Nanobody design against a CbrC family protein

A phenylalanine on a helix sat in the midst of our site, surrounded by a nanobody's loops and framework. It belonged to the target, a CbrC family protein from Planctomycetia. Every structure and binding effect you will hear about was predicted by computer, and none was measured.

The target: MGTIFRYIDDSILPHYVEKEKHCQVCEQEKPQYQIYIDIEFEDSVEQYFSACAECIRKIPLRYFSPKDDEGIIQQLVNQHHPKGTKSASQRFAMMVNICDEYRRTPRLPNFIQHDDWPHCCGDFAEFIGDAGETFFGPYHEFEWWGPENDGALEYGLEGMIGGEDRVSLFRCLACEKKYWTFQCT

The starting binder: QVQLQESGGGLVQAGGSLRLSCAASGSNFSTNSYGWYRQAPGKEREFVAGITIAGLTAYADSVKGRFTISRDNAKNTVYLQMNSLKPEDTAVYYCAVYTPNYSAFDPSETDIIAYWGQGTQVTVSS

Folding the sequences together gives this model.
């Protein structure tokens, strides 16, 4: 489980720091991550930012682009914590925490077309790197996360390594089940 | 730093309806999740309904299907529409604002409530 971002493994995080040395929010020299935010000014201008983890925590949540994630989060929490194991209040508090954390998580995985973050055991999985770039096997335990008719399945995980697009790897925070994703243009 | 002011309480007959409003003042309304709680005389405060920043809702079983929580970000206001009211709904109703707890995956409700309103009385007569 990540200590800087819950859904990003601490060991791989340094490989995804932006080239810029200074946080665009606090202007201090700190490791920075790419985020995309919708800033509502009088003219409603959207801006790309490179920001440190501390500042990412401080940006008002409304500025983070909607991810169509809350329906998934409600379903995950309610199915994993059915009536009688957690109160409605406890489940709602979990939804609040997961939604806030997920929206603030830098989109380091290779999601070219859309966010498709693996989820398991009532939570999002932890991103543990890109195959052949920041994670070097073994790969045999990873299961495909995506449409069952996707062309990537014909080549398999290892067959997709080394192309123009990255093979992103994930691990469930609770049961440690492992997933791979792939998206291309 | 966030101030919460409830209104819309009062006396109503069983089967009736009321709409509670919670006006939030401060710089952060649209970045917060909100909840309604209630406390009847001699009882502990209990969760009624919650709404996330994106409008996802949750309800206590005792009010599901009768109460609806909503929010209007332009007016910095959270609402609780209460229909088919029963005498057991009699309580002081409180608005609450949530602060996420990043160090706890499974927080109790009290770990993430930052501020409470003053409360508004709802009395349902038979």
């Amino acid at each position: 489980m990540g200590t800087i971002f819950r859904y990003i493994d601490d060991s791989i995080l340094p490989h995804y720091v932006e080239k810029e040395k200074h946080c665009q929010v606090c202007e201090q020299e700190k490791p920075q991550y790419q985020i995309y935010i919708d800033i509502e000014f009088e003219d409603s201008v959207e801006q790309y930012f490179s920001a440190c983890a501390e500042c990412i925590r401080k940006i008002p949540l409304r500025y983070f682009s909607p991810k169509d994630d809350e329906g998934i989060i409600q379903q995950l929490v309610n199915q994993h914590h059915p009536k009688g194991t957690k109160s409605a209040s406890q489940r709602f508090a979990m939804m609040v925490n997961i939604c806030d954390e997920y929206r603030r998580t830098p989109r380091l995985p290779n999601f070219i077309q859309h966010d498709d973050w693996p989820h398991c055991c009532g939570d999002f999985a932890e991103f543990i790197g890109d195959a052949g770039e920041t994670f070097f096997g073994p790969y045999h335990e990873f299961e495909w996360w995506g449409p069952e008719n996707d062309g990537a399945l014909e080549y398999g995980l290892e067959g997709m390594i080394g192309g123009e697009d990255r093979v992103s790897l994930f691990r469930c925070l609770a049961c440690e089940k492992k997933y791979w994703t792939f998206q291309c243009t | 730093q966030v101030q919460l002011q409830e209104s819309g309480g009062g006396l109503v007959q069983a089967g009736g309806s009321l709409r509670l409003s919670c006006a939030a003042s401060g710089s952060n309304f649209s970045t917060n999740s909100y909840g309604w709680y209630r406390q009847a005389p001699g009882k502990e405060r209990e969760f009624v309904a919650g709404i996330t920043i994106a409008g996802l809702t949750a309800y206590a079983d005792s009010v599901k299907g009768r109460f609806t929580i909503s929010r209007d970000n332009a007016k910095n206001t959270v609402y609780l529409q209460m229909n088919s009211l029963k005498p057991e709904d009699t309580a002081v109703y409180y608005c609450a604002v949530y602060t996420p707890n990043y160090s706890a995956f499974d927080p109790s409700e009290t770990d993430i409530i930052a501020y409470w309103g003053q409360g508004t009385q709802v009395t349902v007569s038979s």

Numbered sequentially along each chain, that phenylalanine was target Phe92, and binder Phe47, Thr52, Ala58 and Tyr98 lay against it. The binder's CDR2 loop also met target Leu61, Arg62 and Glu70, while CDR3 reached Asn97 and Asp100. Each trial made swaps in the baseline, meaning the best binder so far.

1. With Ser30 to Val and Ala54 to Met engineered in, the target was predicted to find the binder an essentially unchanged partner. Val30 reached target Arg62, where serine had made no lasting contact, and Met54 rested on target Glu70 and Arg103, which alanine had only grazed. The added contact brought no clear gain, and neither swap was kept.

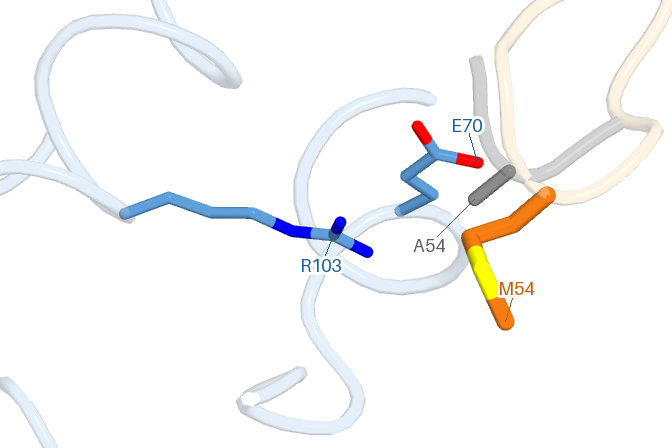
Ala54 to Met, with the old side chain gray, the new one orange, and target Glu70 and Arg103 blue. The close-ups each come from a single predicted structure, whose polar contacts are dashed; a bond that most other predictions lack is treated as absent in the text.

2. Thr31 to Met with Thr52 to Arg greatly weakened predicted binding. Thr31 had brushed target Arg62, Thr52 had leaned on Phe92, and the variant could not be placed reliably. Perhaps a long, charged arginine fitted poorly beside that ring, though either swap could have been responsible.

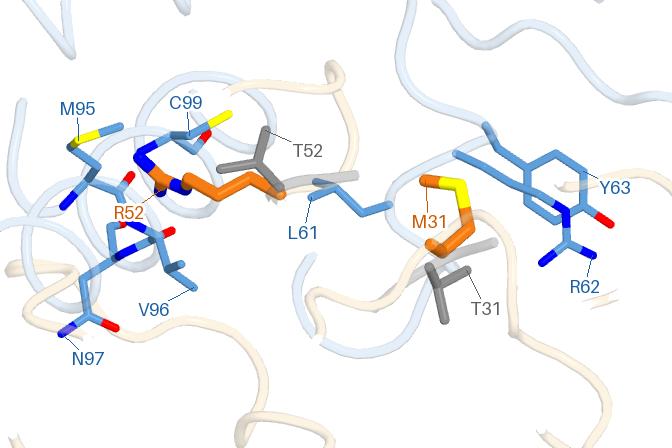
Thr52 to Arg and Thr31 to Met, overlaid on the earlier pose near target Leu61, Arg62, Met95 and Val96.

3. The variant with Thr31 to Pro and Gly50 to Asn was set against the baseline, and its computed binding was far inferior. The old residues had lightly touched target Arg62 and Phe92, respectively, and no trustworthy complex emerged. Proline may have strained the loop, or asparagine crowded the interface.

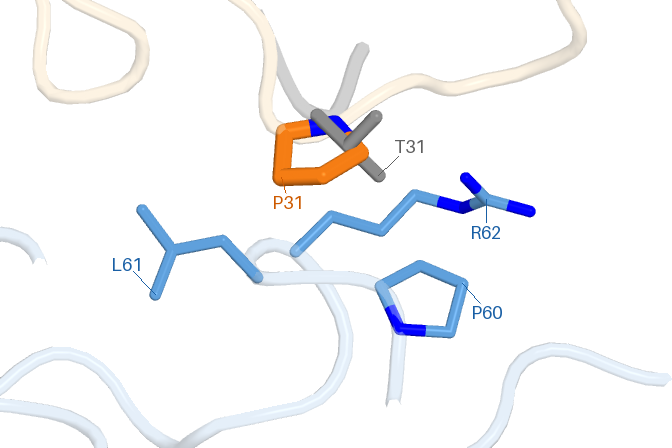
Thr31 to Pro, overlaid on the earlier pose near target Pro60, Leu61 and Arg62.

4. Given Ile51 to Val and Pro100 to Asn, the binder became a looser partner in the prediction. Position 51 still skimmed target Phe92, but Asn100 largely gave up proline's contact with target Asp100. Binder Asn101 also lost its backbone hydrogen bond to target Asn97, so the rigid proline may have been shaping CDR3.

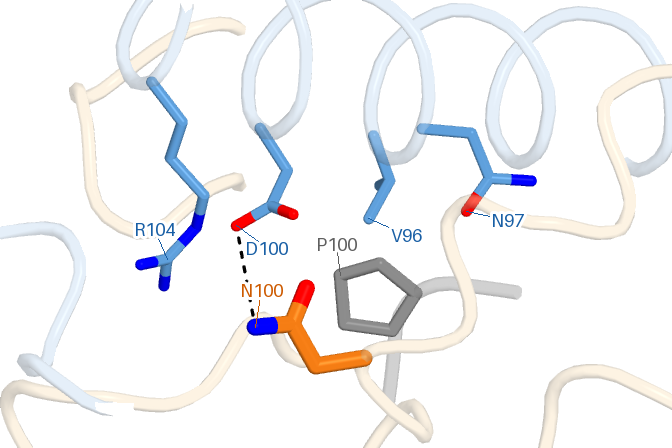
Pro100 to Asn beside target Val96, Asn97 and Asp100.

5. Asn101 to Asp with Asp106 to Ala had little effect on modelled binding. Position 101 kept its backbone hydrogen bond to target Asn97. Ala106 gave up a salt bridge to target Lys86, while binder Pro107 settled against target Met94. The bridge was apparently dispensable or compensated for, and the baseline stood.

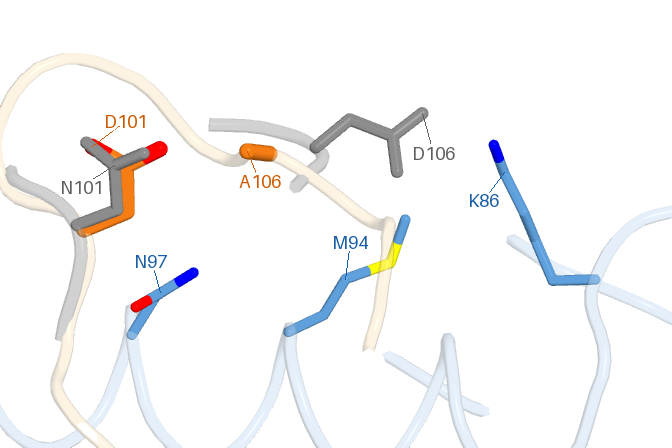
Asp106 to Ala and Asn101 to Asp beside target Lys86, Met94 and Asn97.

6. Set against the baseline, the Gly50 to Val variant showed far inferior predicted binding. Glycine had just grazed target Phe92, and with valine there was no dependable binding arrangement. Notice that this swap came alone, which suggested that the ring needed the space left by glycine's lack of a side chain.

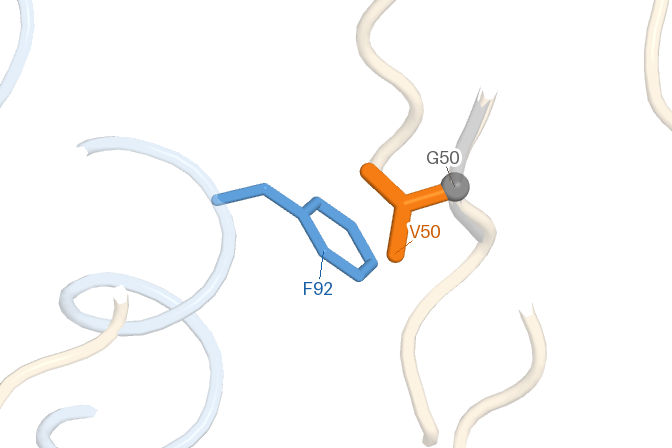
Gly50 to Val, overlaid on the earlier pose near target Phe92.

7. With Gly50 to Leu and Glu109 to Leu built in, the target was expected to find a much looser partner. Glu109 had hydrogen-bonded to target Ser89, which a leucine side chain cannot do. The new contacts were uncertain, but crowding target Phe92 from position 50 could have been enough.

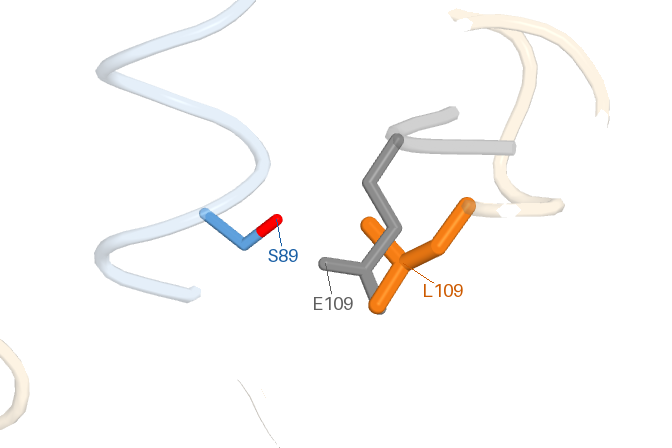
Glu109 to Leu, overlaid on the earlier pose near target Ser89.

8. Tyr59 to Phe with Tyr98 to Arg sharply weakened computed binding. Tyr59 had scarcely met target Ala88, whereas Tyr98 had pressed against Phe92. The variant had no convincing placement, and trading that aromatic contact for a charge seemed the likelier cause.

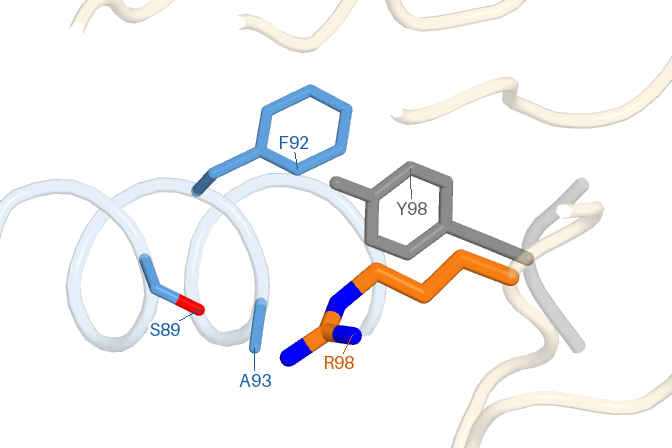
Tyr98 to Arg beside target Ser89, Phe92 and Ala93.

9. The Thr31 to Lys variant was compared with the baseline, and its predicted binding was inferior. Lysine lay against target Pro60, where threonine had brushed Arg62. That contact did not explain the loss, though a positive charge near the arginine may have been unwelcome.

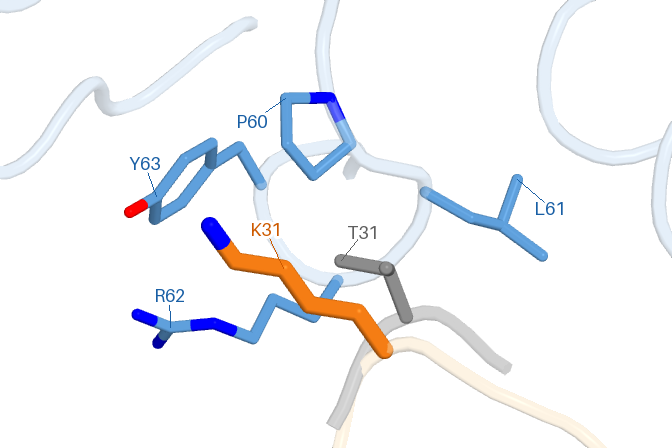
Thr31 to Lys beside target Pro60, Leu61 and Arg62.

10. Engineering in Ser30 to Arg and Gly50 to Phe made a far looser predicted partner. Ser30 had held no stable contact, and the variant's position was unresolved. Again, a side chain had probably intruded where glycine left room for target Phe92.

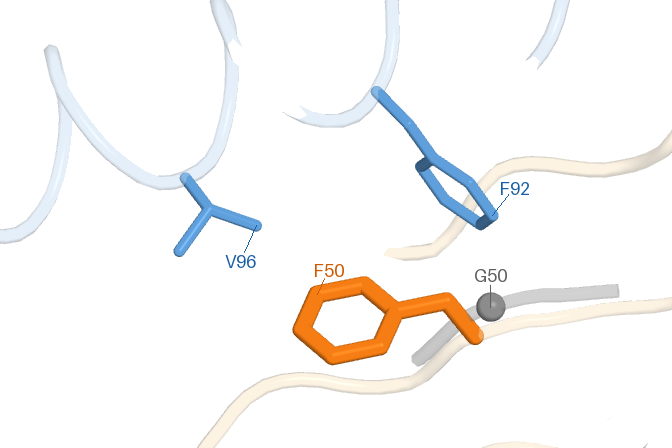
Gly50 to Phe beside target Phe92 and Val96.

11. Ser30 to Val with Pro107 to Val improved predicted binding, and the pair entered the baseline. Val30 gained contact with target Arg62, while Val107, like proline, only skimmed target Asn97. Binder Tyr102 lost its packing against target Asp100 and its hydrogen bond to Arg104. Remember that Val30 had made the same contact in the first trial without a gain, so neither swap could claim the credit alone.

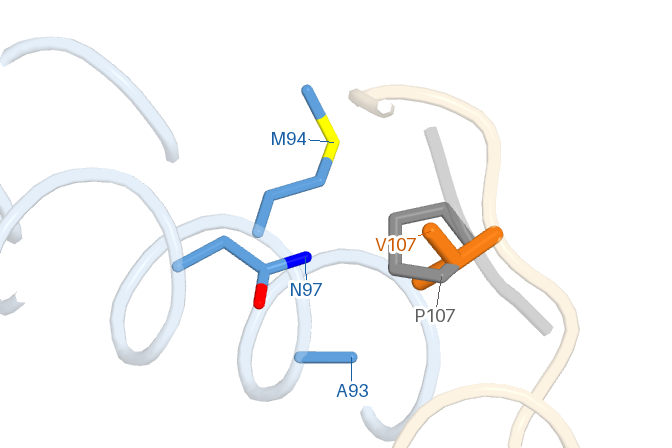
Pro107 to Val beside target Ala93, Met94 and Asn97.

12. The variant with Thr57 to Ser and Asp106 to Asn was set against this baseline, and its computed binding was practically indistinguishable. Position 57 lost a backbone hydrogen bond to target Gln74, and position 106 its salt bridge to Lys86. Neither link looked essential, perhaps because water competes for such polar groups. The swaps were not kept.

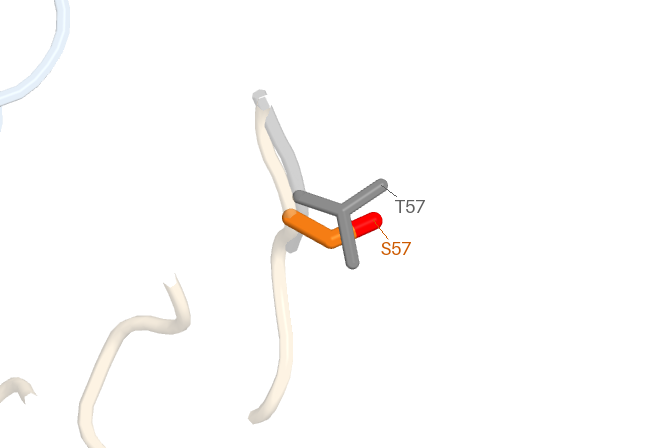
Thr57 to Ser, with no target residue close enough to draw.

13. With Ile51 to Trp and Leu56 to His, the target met a much looser partner in the model. Ile51 had grazed target Phe92, Leu56 had lain along Glu70 and Gln74, and no credible complex remained. Bulky tryptophan may have distorted CDR2, or histidine may have spoiled leucine's fit.

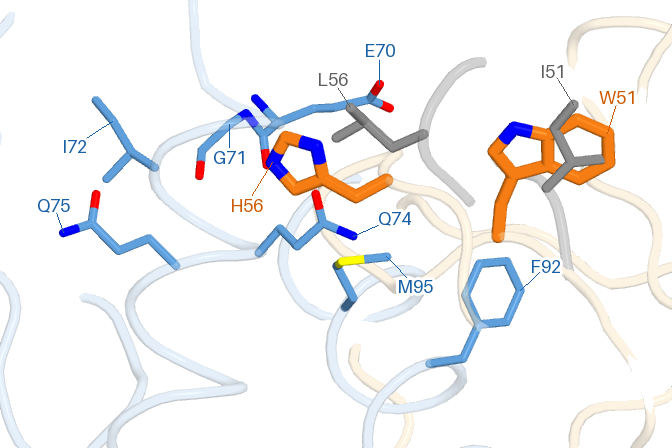
Leu56 to His and Ile51 to Trp, overlaid on the earlier pose near target Glu70, Gln74 and Phe92.

14. Thr31 to Ser with Phe105 to Arg improved modelled binding, and both were carried forward. Where threonine had rested on target Arg62, the smaller serine nestled against Pro60 and Leu61 and hydrogen-bonded to the backbone of Leu61 and Arg62. Phe105 had contacted target Arg6 and Ile98. Arginine stretched along target Thr3, Ile4 and Phe5, with backbone hydrogen bonds to Thr3 and Arg6. Together, the gains apparently outweighed the like charge of nearby target Arg57 and lost links to Lys86 and Ser89.

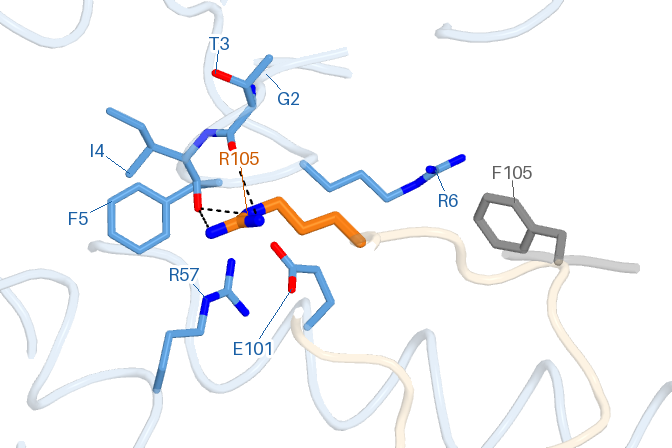
Phe105 to Arg, with the old binder overlaid on the new pose near target Thr3, Phe5, Arg6 and Arg57.

15. Weighed against the baseline, the variant with Asn28 to Trp and Thr110 to Leu had inferior predicted binding. Trp28 let go of target Pro60, while Leu110 exchanged target Gln90 for Met94 and Asn97, keeping Ala93. Binder Arg105 also lost its hold on target Thr3, so the new packing may have come at a cost elsewhere.

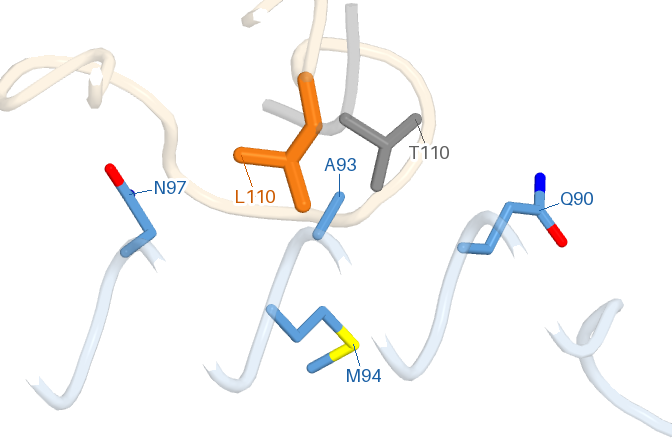
Thr110 to Leu beside target Gln90, Ala93, Met94 and Asn97.

16. With Ile53 to Phe engineered in, the target was predicted to find a tighter partner, and this became the baseline. The ring kept isoleucine's contact with target Leu61 and reached on to Cys99 and Arg103, probably filling spare room. Packing also spread to target Ile73, Met95 and Val96, although hydrogen bonds to Glu70, Gln74 and Ser89 disappeared.

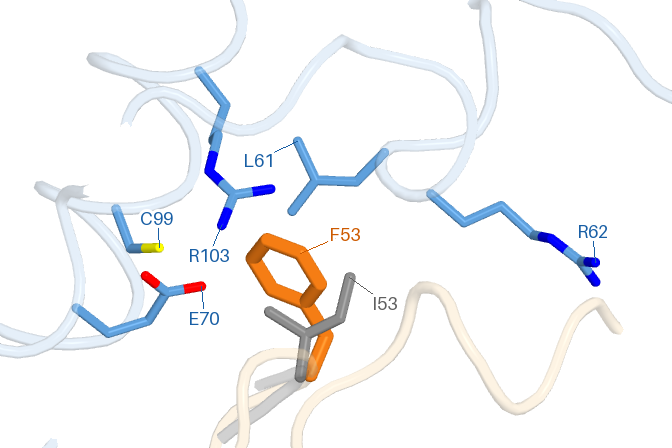
Ile53 to Phe beside target Leu61, Cys99 and Arg103.

17. Val30 to Asp with Pro100 to Arg weakened predicted binding. Asp30 stayed against target Arg62. Arg100 formed a salt bridge with target Asp100, but lost proline's contact with Val96 and approached the positive Arg104. Repulsion and lost packing plausibly cost more than the bridge returned.

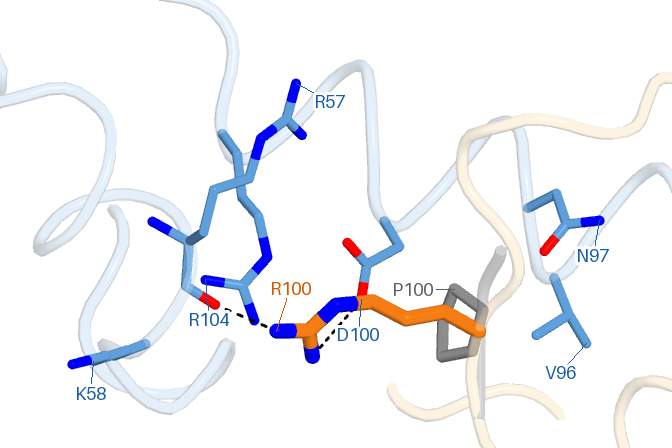
Pro100 to Arg beside target Val96, Asp100 and Arg104.

So the best design came from trial 16, carrying Ser30 to Val, Thr31 to Ser, Ile53 to Phe, Phe105 to Arg and Pro107 to Val. Its interface was modelled with confidence, and its predicted binding was far better than the starting binder's.

The final binder: QVQLQESGGGLVQAGGSLRLSCAASGSNFVSNSYGWYRQAPGKEREFVAGITFAGLTAYADSVKGRFTISRDNAKNTVYLQMNSLKPEDTAVYYCAVYTPNYSARDVSETDIIAYWGQGTQVTVSS

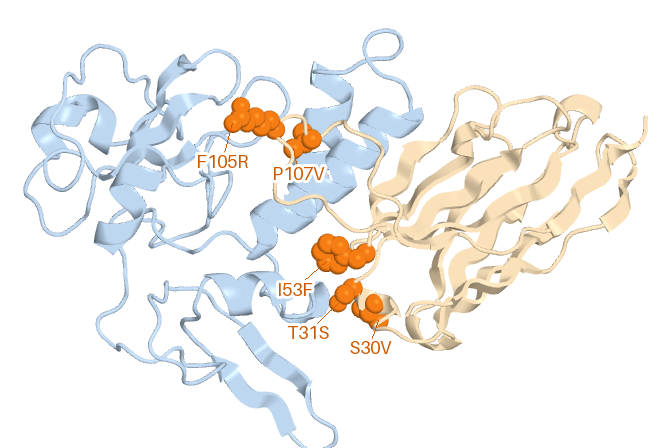
The final complex, with the target pale blue, the binder pale orange and the changed side chains as orange spheres.

What, then, did this target want? The predictions favored enclosing target Phe92 with binder Phe47, Thr52, Ala58 and Tyr98, with Gly50 leaving room, and placing an aromatic ring at binder position 53. On the evidence of paired swaps, they also favored valines at 30 and 107, a small hydrogen-bonding residue at 31, and arginine at 105 along the target's N-terminal stretch. They argued against a side chain at 50 or lysine at 31 and, less directly, against replacing Pro100, putting arginine at 52 or 98, or combining tryptophan at 51 with histidine at 56. Overall, they seemed to reward close packing more dependably than salt bridges.